# Fitting a minibinder to a charged strand and its hydrophobic neighbours

A protein surface that mixes charged side chains, hydrophobic patches and backbone amides poses an awkward problem: a binder must displace water while giving the polar groups it covers new partners. Here that surface belonged to a molybdenum cofactor synthesis domain-containing protein from Hyphomicrobiales, and the binder had 65 residues. All structures and binding outcomes were computed, not measured.

Target sequence: MTERPTTAAVILIGDEVLSGHTKDQNLGVIADMLTEVGVHLREVRIVPDECSEIVDAVNALRTRYTYVLTTGGIGPTHDDVTADSIASAFGVGIDVDPRARAMLLERLEPGKLNAARLRMARIPFGADLIVSPMAKAPGFRMKNVFVMAGVPAIMMAMLEEVRPLLGKRRATGA

Starting binder: MPRLTIIDRDELVSELRRLPRDERLTFRIGDREFEAEYERTDKGTLILRASGDDVTLRAEDRDAR

Structure prediction before any mutation:
Amino acid sequence: MTERPTTAAVILIGDEVLSGHTKDQNLGVIADMLTEVGVHLREVRIVPDECSEIVDAVNALRTRYTYVLTTGGIGPTHDDVTADSIASAFGVGIDVDPRARAMLLERLEPGKLNAARLRMARIPFGADLIVSPMAKAPGFRMKNVFVMAGVPAIMMAMLEEVRPLLGKRRATGA
Amino acid sequence: MPRLTIIDRDELVSELRRLPRDERLTFRIGDREFEAEYERTDKGTLILRASGDDVTLRAEDRDAR
Repeated sequence: MTERPTTAAVILIGDEVLSGHTKDQNLGVIADMLTEVGVHLREVRIVPDECSEIVDAVNALRTRYTYVLTTGGIGPTHDDVTADSIASAFGVGIDVDPRARAMLLERLEPGKLNAARLRMARIPFGADLIVSPMAKAPGFRMKNVFVMAGVPAIMMAMLEEVRPLLGKRRATGA
Repeated sequence: MPRLTIIDRDELVSELRRLPRDERLTFRIGDREFEAEYERTDKGTLILRASGDDVTLRAEDRDAR
């Protein structure tokens, strides 16, 4: 039986990337990793920090490609709307995840956990965490969508955690 | 005829915004090139898509000294 190609799309999320004021260092690194594991990059989108735009991109891409990788929008500010957008795209709830909260408590200096930083622990229901030693807060995976930070050093560390999860398909009926 | 543009990553978004919404291009991020069809949505999302079913968006190194 001929194996069908494994495909991916990448979504770069952020008004700062979209405006041209912040240089994107992530796309090339992700493209290299996808090539190394035999995944065919088919589409790239650069998307503003707006829930409707992120939802539209995620839903369009997650049904067309084997994997979708996103970067950006999981920081502590109100402009960081990626986690909420992923929950909306999948039609699931979102709340502070106890595992993510514990990670923040462990890695932040005492007294530094506040409401803004707790936003980074809000994870869509049903998601797996992407935990990196380089990050205070996790990325996450929702089905075939892998959500990572936008800061290059942190994104690259999260991408190393994602790498072993790519390159093979599992039969869902097994 | 498709219009090809090499875009430095520092100017990626500003260069893409200046193109017609339905262009083929070669764009560059750092020392890597990508070949794609380009679309811009009404809300400003930029879409770069492989032009054929057998085409892969892939990074290629330019010879850098």

Target residues are labelled as such below, and all others belong to the binder.

## L46Y

L46, on the binder's fourth strand, lay against target L18 and I46 and formed a backbone hydrogen bond with the latter. Tyrosine increased predicted affinity and was carried forward. Y46 kept those contacts while the pose shifted, bringing V13, I29 and R32 against target V17, A31 and T35, respectively. The benefit may have come from this reseating.

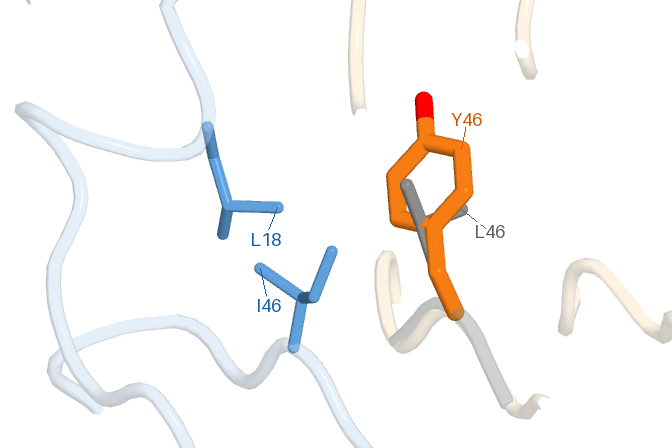
L46Y beside target L18 and I46, with the old side chain gray, the new one orange and target residues blue. Throughout, dashed lines are the polar contacts of just the one model drawn; only those that persist from model to model count as bonds in the text.

## R17P

R17, in the first helix, hydrogen-bonded to the backbone of target L18. With proline, the modelled interaction got weaker. P17 had no lasting contact, and the binder moved, gaining contacts through residues 55–57 but losing packing at L12, V13 and I29. Proline cannot donate that hydrogen bond and may also have distorted the helix.

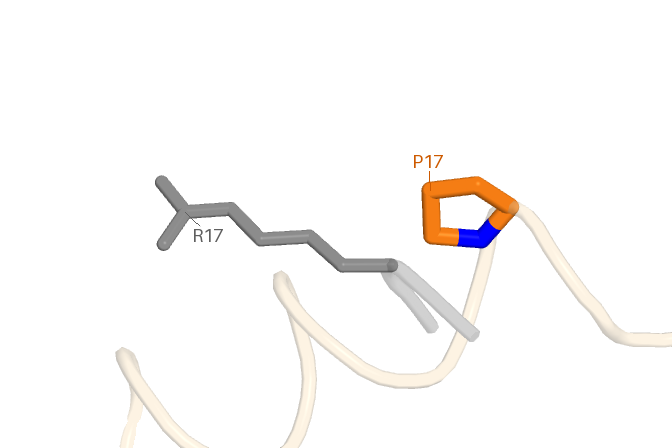
R17P, with the earlier binder superimposed on the new pose.

## R32K and L48A

R32, on the third strand, touched and hydrogen-bonded to target T35, while L48, on the fourth, paired its backbone with target V44. Predicted affinity decreased sharply, and the mutant could not be placed reliably. Alanine might have undermined the strand's support, but the two effects could not be separated.

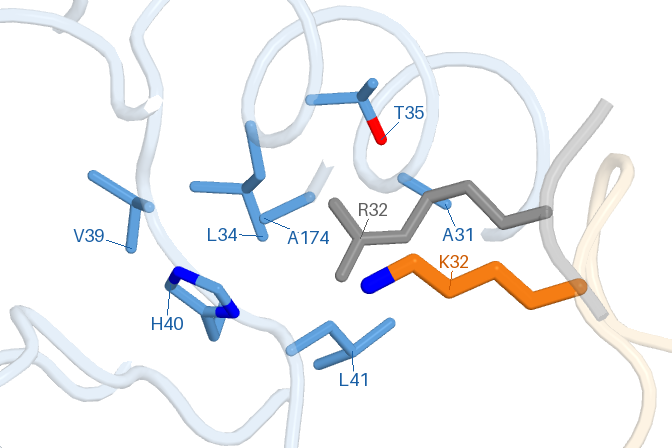
R32K near target A31, L34, T35 and L41.

## L48H

This substitution changed only L48, the backbone partner of target V44. Predicted affinity was much lower, with no dependable pose. Histidine can make the same backbone bond, so leucine's hydrophobic side chain probably helped hold the strand in position.

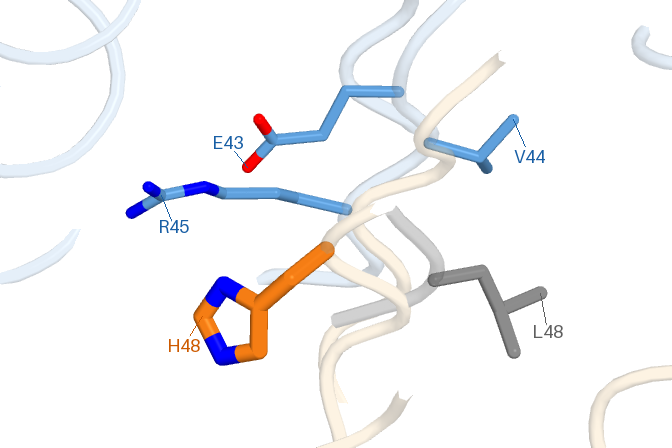
L48H overlaid on the earlier pose, beside target E43, V44 and R45.

## R49Y

R49, on the fourth strand, rested against target E43 in a salt bridge, close to the like charges of target R45 and R64. Tyrosine made the modelled interaction far weaker and left the binding geometry uncertain. Losing the salt bridge plausibly outweighed any relief from repulsion.

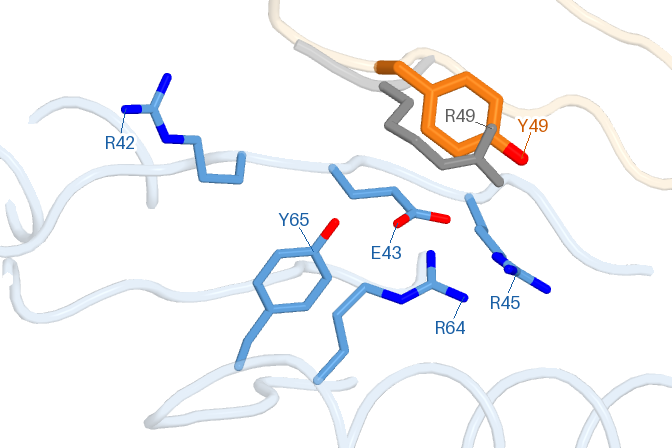
R49Y among target R42, E43, R45, R64 and Y65.

## I29Y and L48H

I29, on the second strand, contacted target helix residues L27 and A31, and L48 paired with target V44. Predicted affinity decreased greatly, and no trustworthy complex emerged. L48H had done this alone, so the mutant revealed little about I29Y.

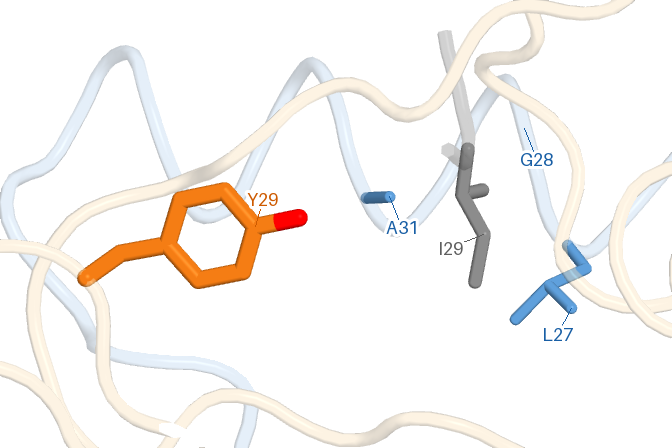
I29Y overlaid on the earlier pose, near target L27, G28 and A31.

## T45N

T45, on the fourth strand, packed against target R45 and hydrogen-bonded to target E53. Asparagine gave a much lower predicted affinity. Yet N45 kept the hydrogen bond and touched target V47, while K43 gained a salt bridge to target E53. The contacts do not explain the loss, although threonine's greater preference for strands might.

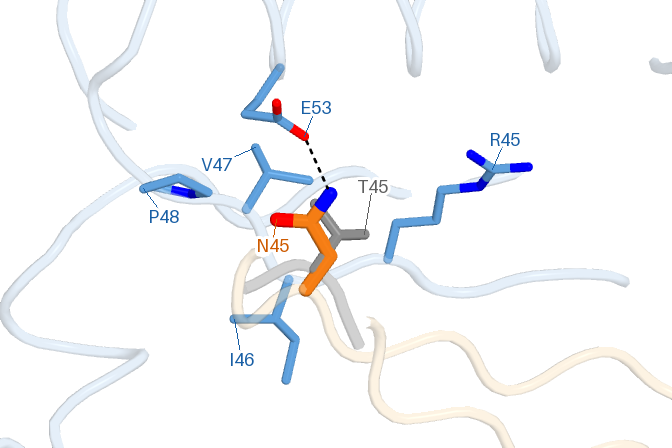
T45N with target R45, V47 and E53.

## D8H and G44L

Loop residue D8 had no regular target partner, and G44, on the fourth strand, grazed target L18, I46 and P48. The modelled interaction became far weaker, with no reliable placement. Leucine may not have tolerated the space or backbone shape at position 44, but neither substitution was tested alone.

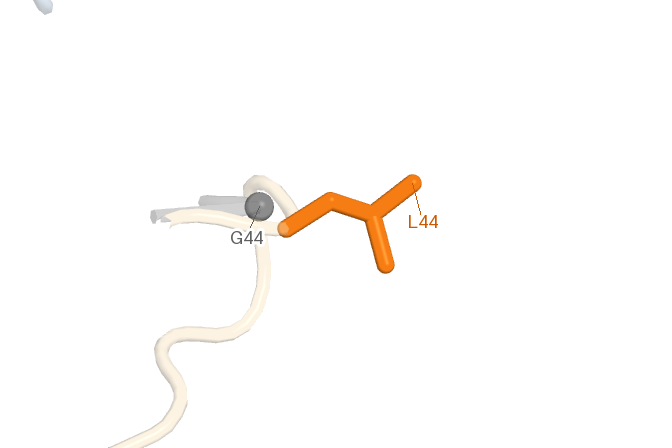
G44L on the binder.

## S14R and F34Y

S14, in the first helix, brushed target G20, while F34, on the third strand, made no persistent contact. Predicted affinity increased greatly, and both substitutions joined L46Y in the best design so far.

Y34 now packed against target L41, whereas R14 found no steady partner. In the shifted pose, D8 met target K23, and R9 hydrogen-bonded to the backbones of target G14 and D24. V13 and R17 gave up their contacts with the target's V17–L18 stretch. This new grip may explain the gain, which cannot be assigned to either substitution alone.

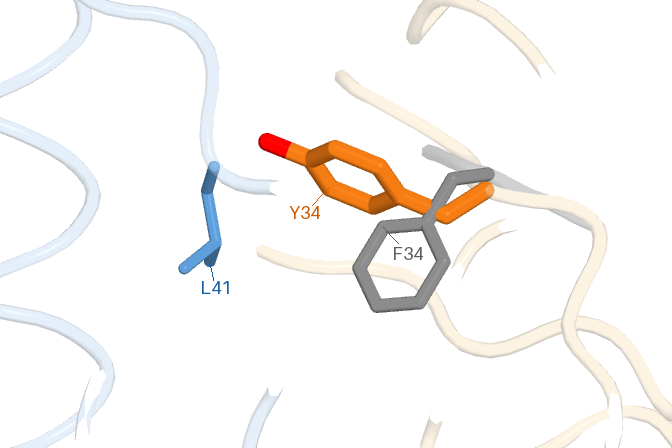
F34Y beside target L41.

## D10E and R21P

Neither helix residue D10 nor loop residue R21 consistently touched the target at this stage. The mutant's predicted affinity was lower. E10 only skimmed target E16, S19 and G20, and P21 remained unengaged, so the contacts offered no clear cause.

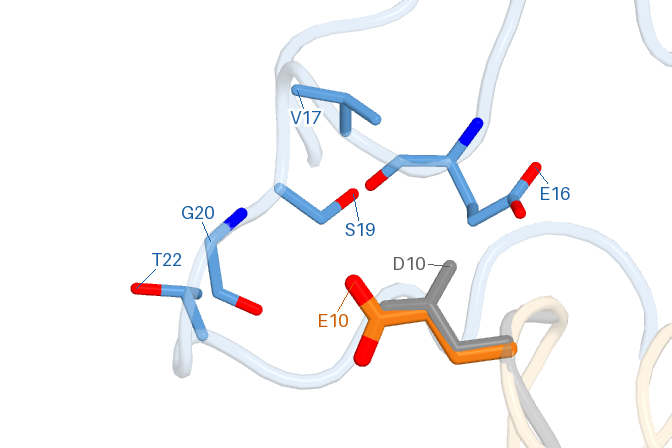
D10E near target E16, S19 and G20.

## R49W

R49 still formed its salt bridge with target E43. With tryptophan, predicted affinity decreased steeply and the pose became unreliable. Both aromatic replacements had now behaved alike, suggesting a need for arginine's charge, flexibility or both.

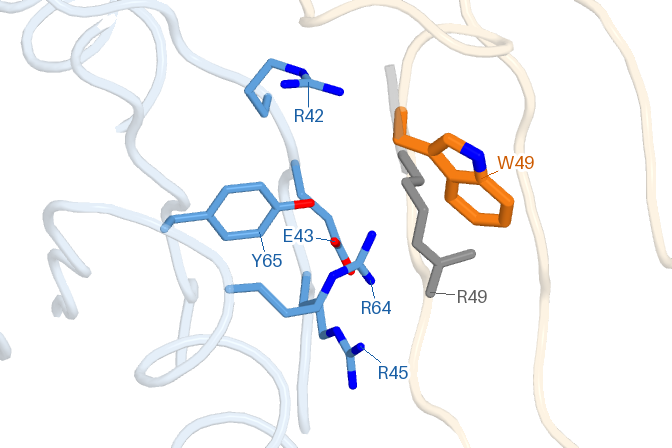
R49W among target R42, E43, R45, R64 and Y65.

## D53Q

Loop residue D53 formed a salt bridge with target R42. Glutamine left predicted affinity about the same and was not kept. Q53 made no stable contact, so the bridge apparently contributed little, as is common when water competes for the charges.

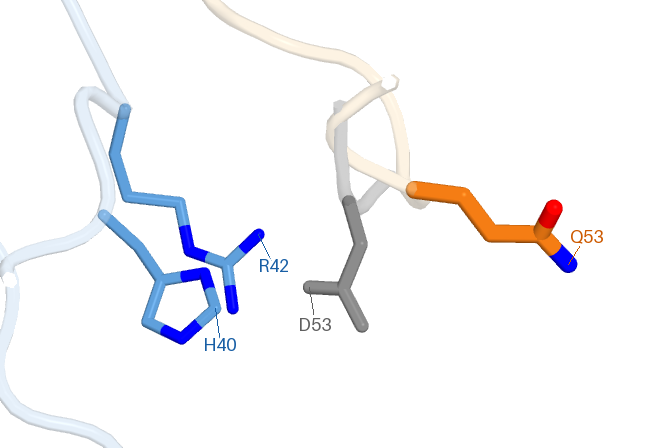
D53Q near target H40 and R42.

## D10E

D10, which lacked a steady partner, was now changed alone. The modelled interaction was essentially as strong as before, and aspartate stayed. E10 reached target V17 without evident benefit. This suggests that the earlier double mutant suffered from R21P, perhaps through a constrained loop.

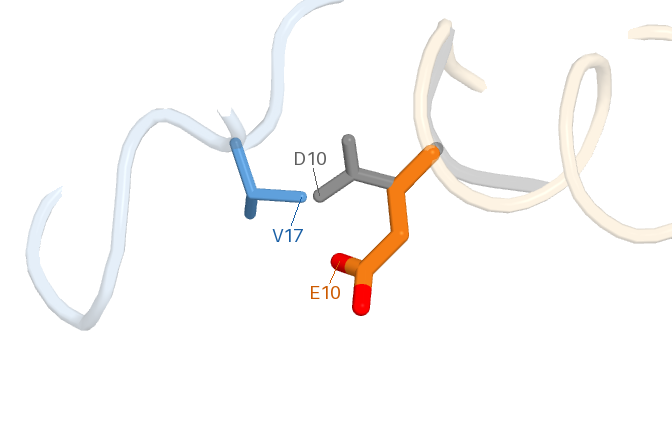
D10E beside target V17.

## R9S and F27L

R9, in the first helix, nestled against target L12, G14 and D24, supplementing its hydrogen bonds with a salt bridge to target D24. F27, on the second strand, had no regular target contact. Predicted affinity was far lower for this mutant.

S9 only grazed target D24, L27 stayed unengaged, and D8 lost its packing against target K23. Removing the arginine was the likely cause, though F27L could have disturbed the fold.

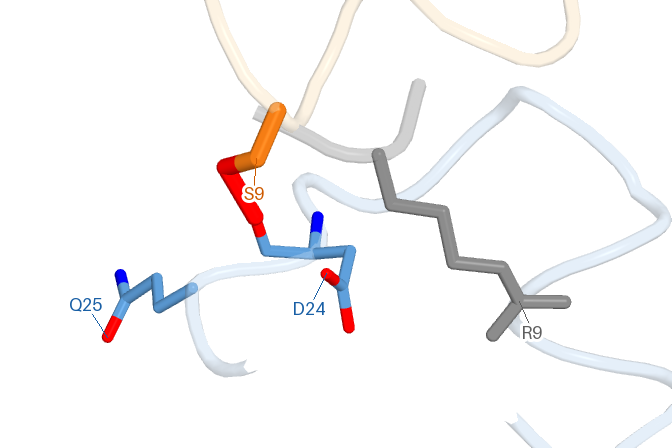
R9S near target D24 and Q25, with the earlier binder superimposed on the new pose.

## R9S and E37L

Here R9, with its network around target G14 and D24, was replaced alongside E37, a third-strand residue without a steady target partner. The modelled interaction got much weaker.

S9 retained the backbone bond to target D24, and L37 added no contact. The pose moved, and R32 lost its hydrogen bond to target T35. Together, the two R9S mutants pointed to the arginine side chain, although neither isolated it.

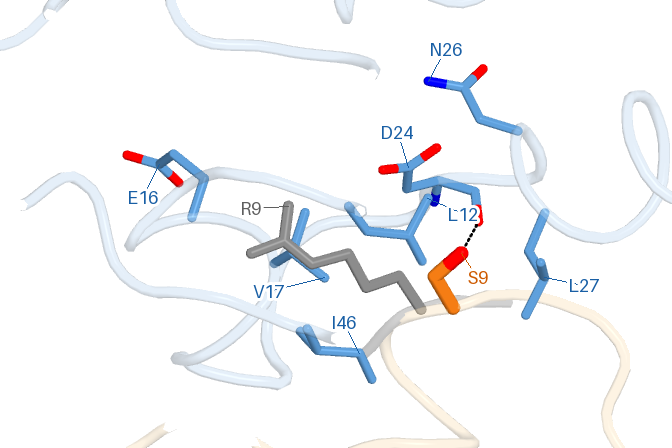
R9S with target L12, V17 and D24 among its neighbours.

## A50P

A50, on the fourth strand, touched target R42 and paired with its backbone. Proline lowered predicted affinity. P50 preserved the packing but lost the hydrogen bond, and Y34 lost contact with target L41. Proline's lack of an amide hydrogen probably interrupted the strand pairing.

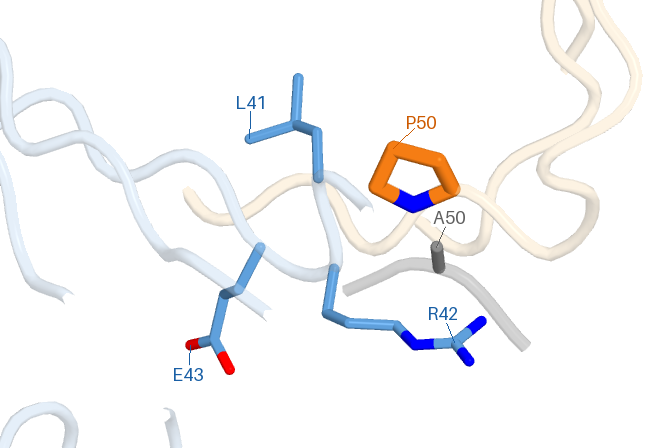
A50P beside target L41, R42 and E43.

## K43S and Y46F

Loop residue K43 lay against target E53, while Y46 packed and backbone-paired with target I46. A large decrease in predicted affinity followed. S43 hydrogen-bonded to target E53, and F46 kept the tyrosine's contacts, but R9, I29 and R32 lost interactions with target D24, A31 and T35, respectively. Those distant losses may account for the result, without showing which substitution was responsible.

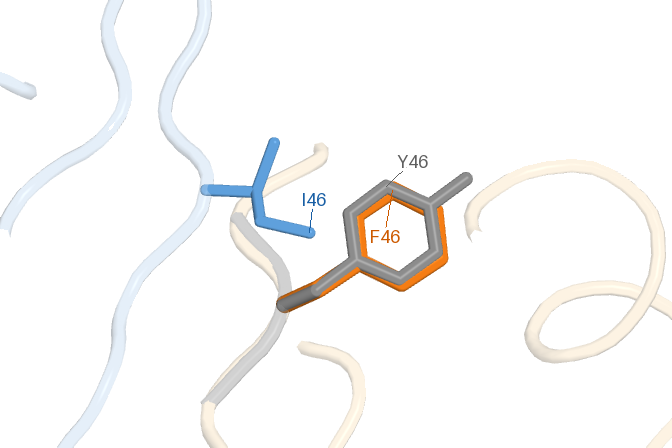
Y46F beside target I46.

## G30R

G30 sat in a loop without a lasting target contact. Predicted affinity hardly changed with arginine, so glycine remained. R30 touched target G28 and formed a salt bridge with target D32, but the cost of desolvating and ordering it may have cancelled any gain.

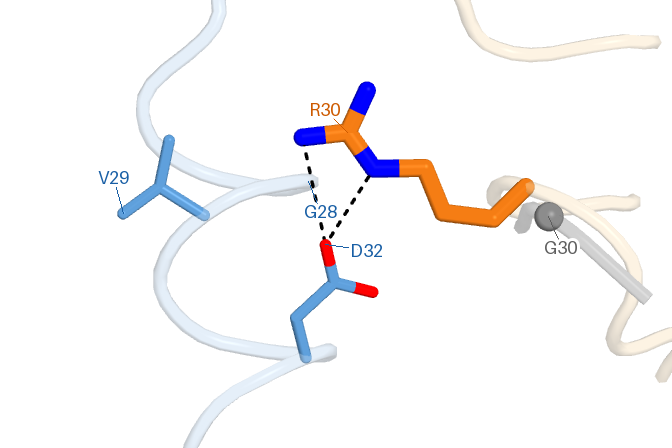
G30R near target G28, V29 and D32.

## I29K and Y46I

I29 covered target L27 and A31, and Y46 sat against target I46. The modelled interaction was far weaker after these substitutions. K29 lost the helix contacts, while the binder's new I46 kept the backbone pairing and touched target L18 and I46. The pose shifted, costing R9 its hydrogen bonds to target G14 and D24. Lysine probably suited the hydrophobic patch poorly, though losing tyrosine may also have mattered.

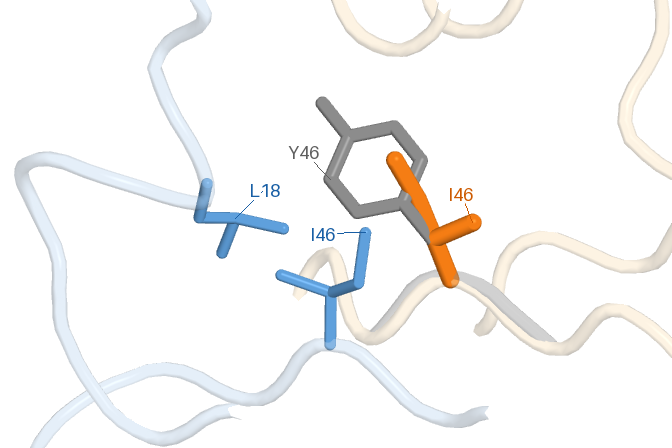
Y46I beside target L18 and I46.

## What this target wants from a binder

The best design overall carried S14R, F34Y and L46Y, with a confidently modelled interface and much higher predicted affinity than the start.

Final binder: MPRLTIIDRDELVRELRRLPRDERLTFRIGDREYEAEYERTDKGTYILRASGDDVTLRAEDRDAR

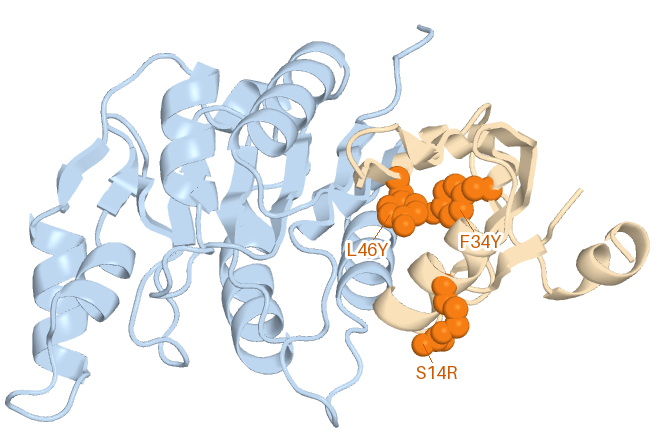
The final complex, with the target pale blue, the binder pale orange and the S14R, F34Y and L46Y side chains as orange spheres.

The predictions favor a strand whose positions 46, 48 and 50 pair with the backbones of target I46, V44 and R42. Along it, they prefer threonine at 45, tyrosine at 46, hydrophobic leucine at 48, arginine at 49 opposite target E43, and an available backbone NH at 50.

Around that strand, the models favor arginine at 9 for target G14 and D24, an aliphatic residue at 29 for target L27 and A31, a hydrogen-bonding arginine at 32 for target T35, and Y34 against target L41, accompanied by R14. These preferences are less certain because they came from paired substitutions.

The predictions argue against proline at 17, 50 and probably 21, asparagine at 45, histidine at 48, aromatics at 49 and possibly bulk at 44. Salt bridges from loop positions 30 and 53 made little difference to predicted affinity, so the models put the paired strand and its flanking contacts first.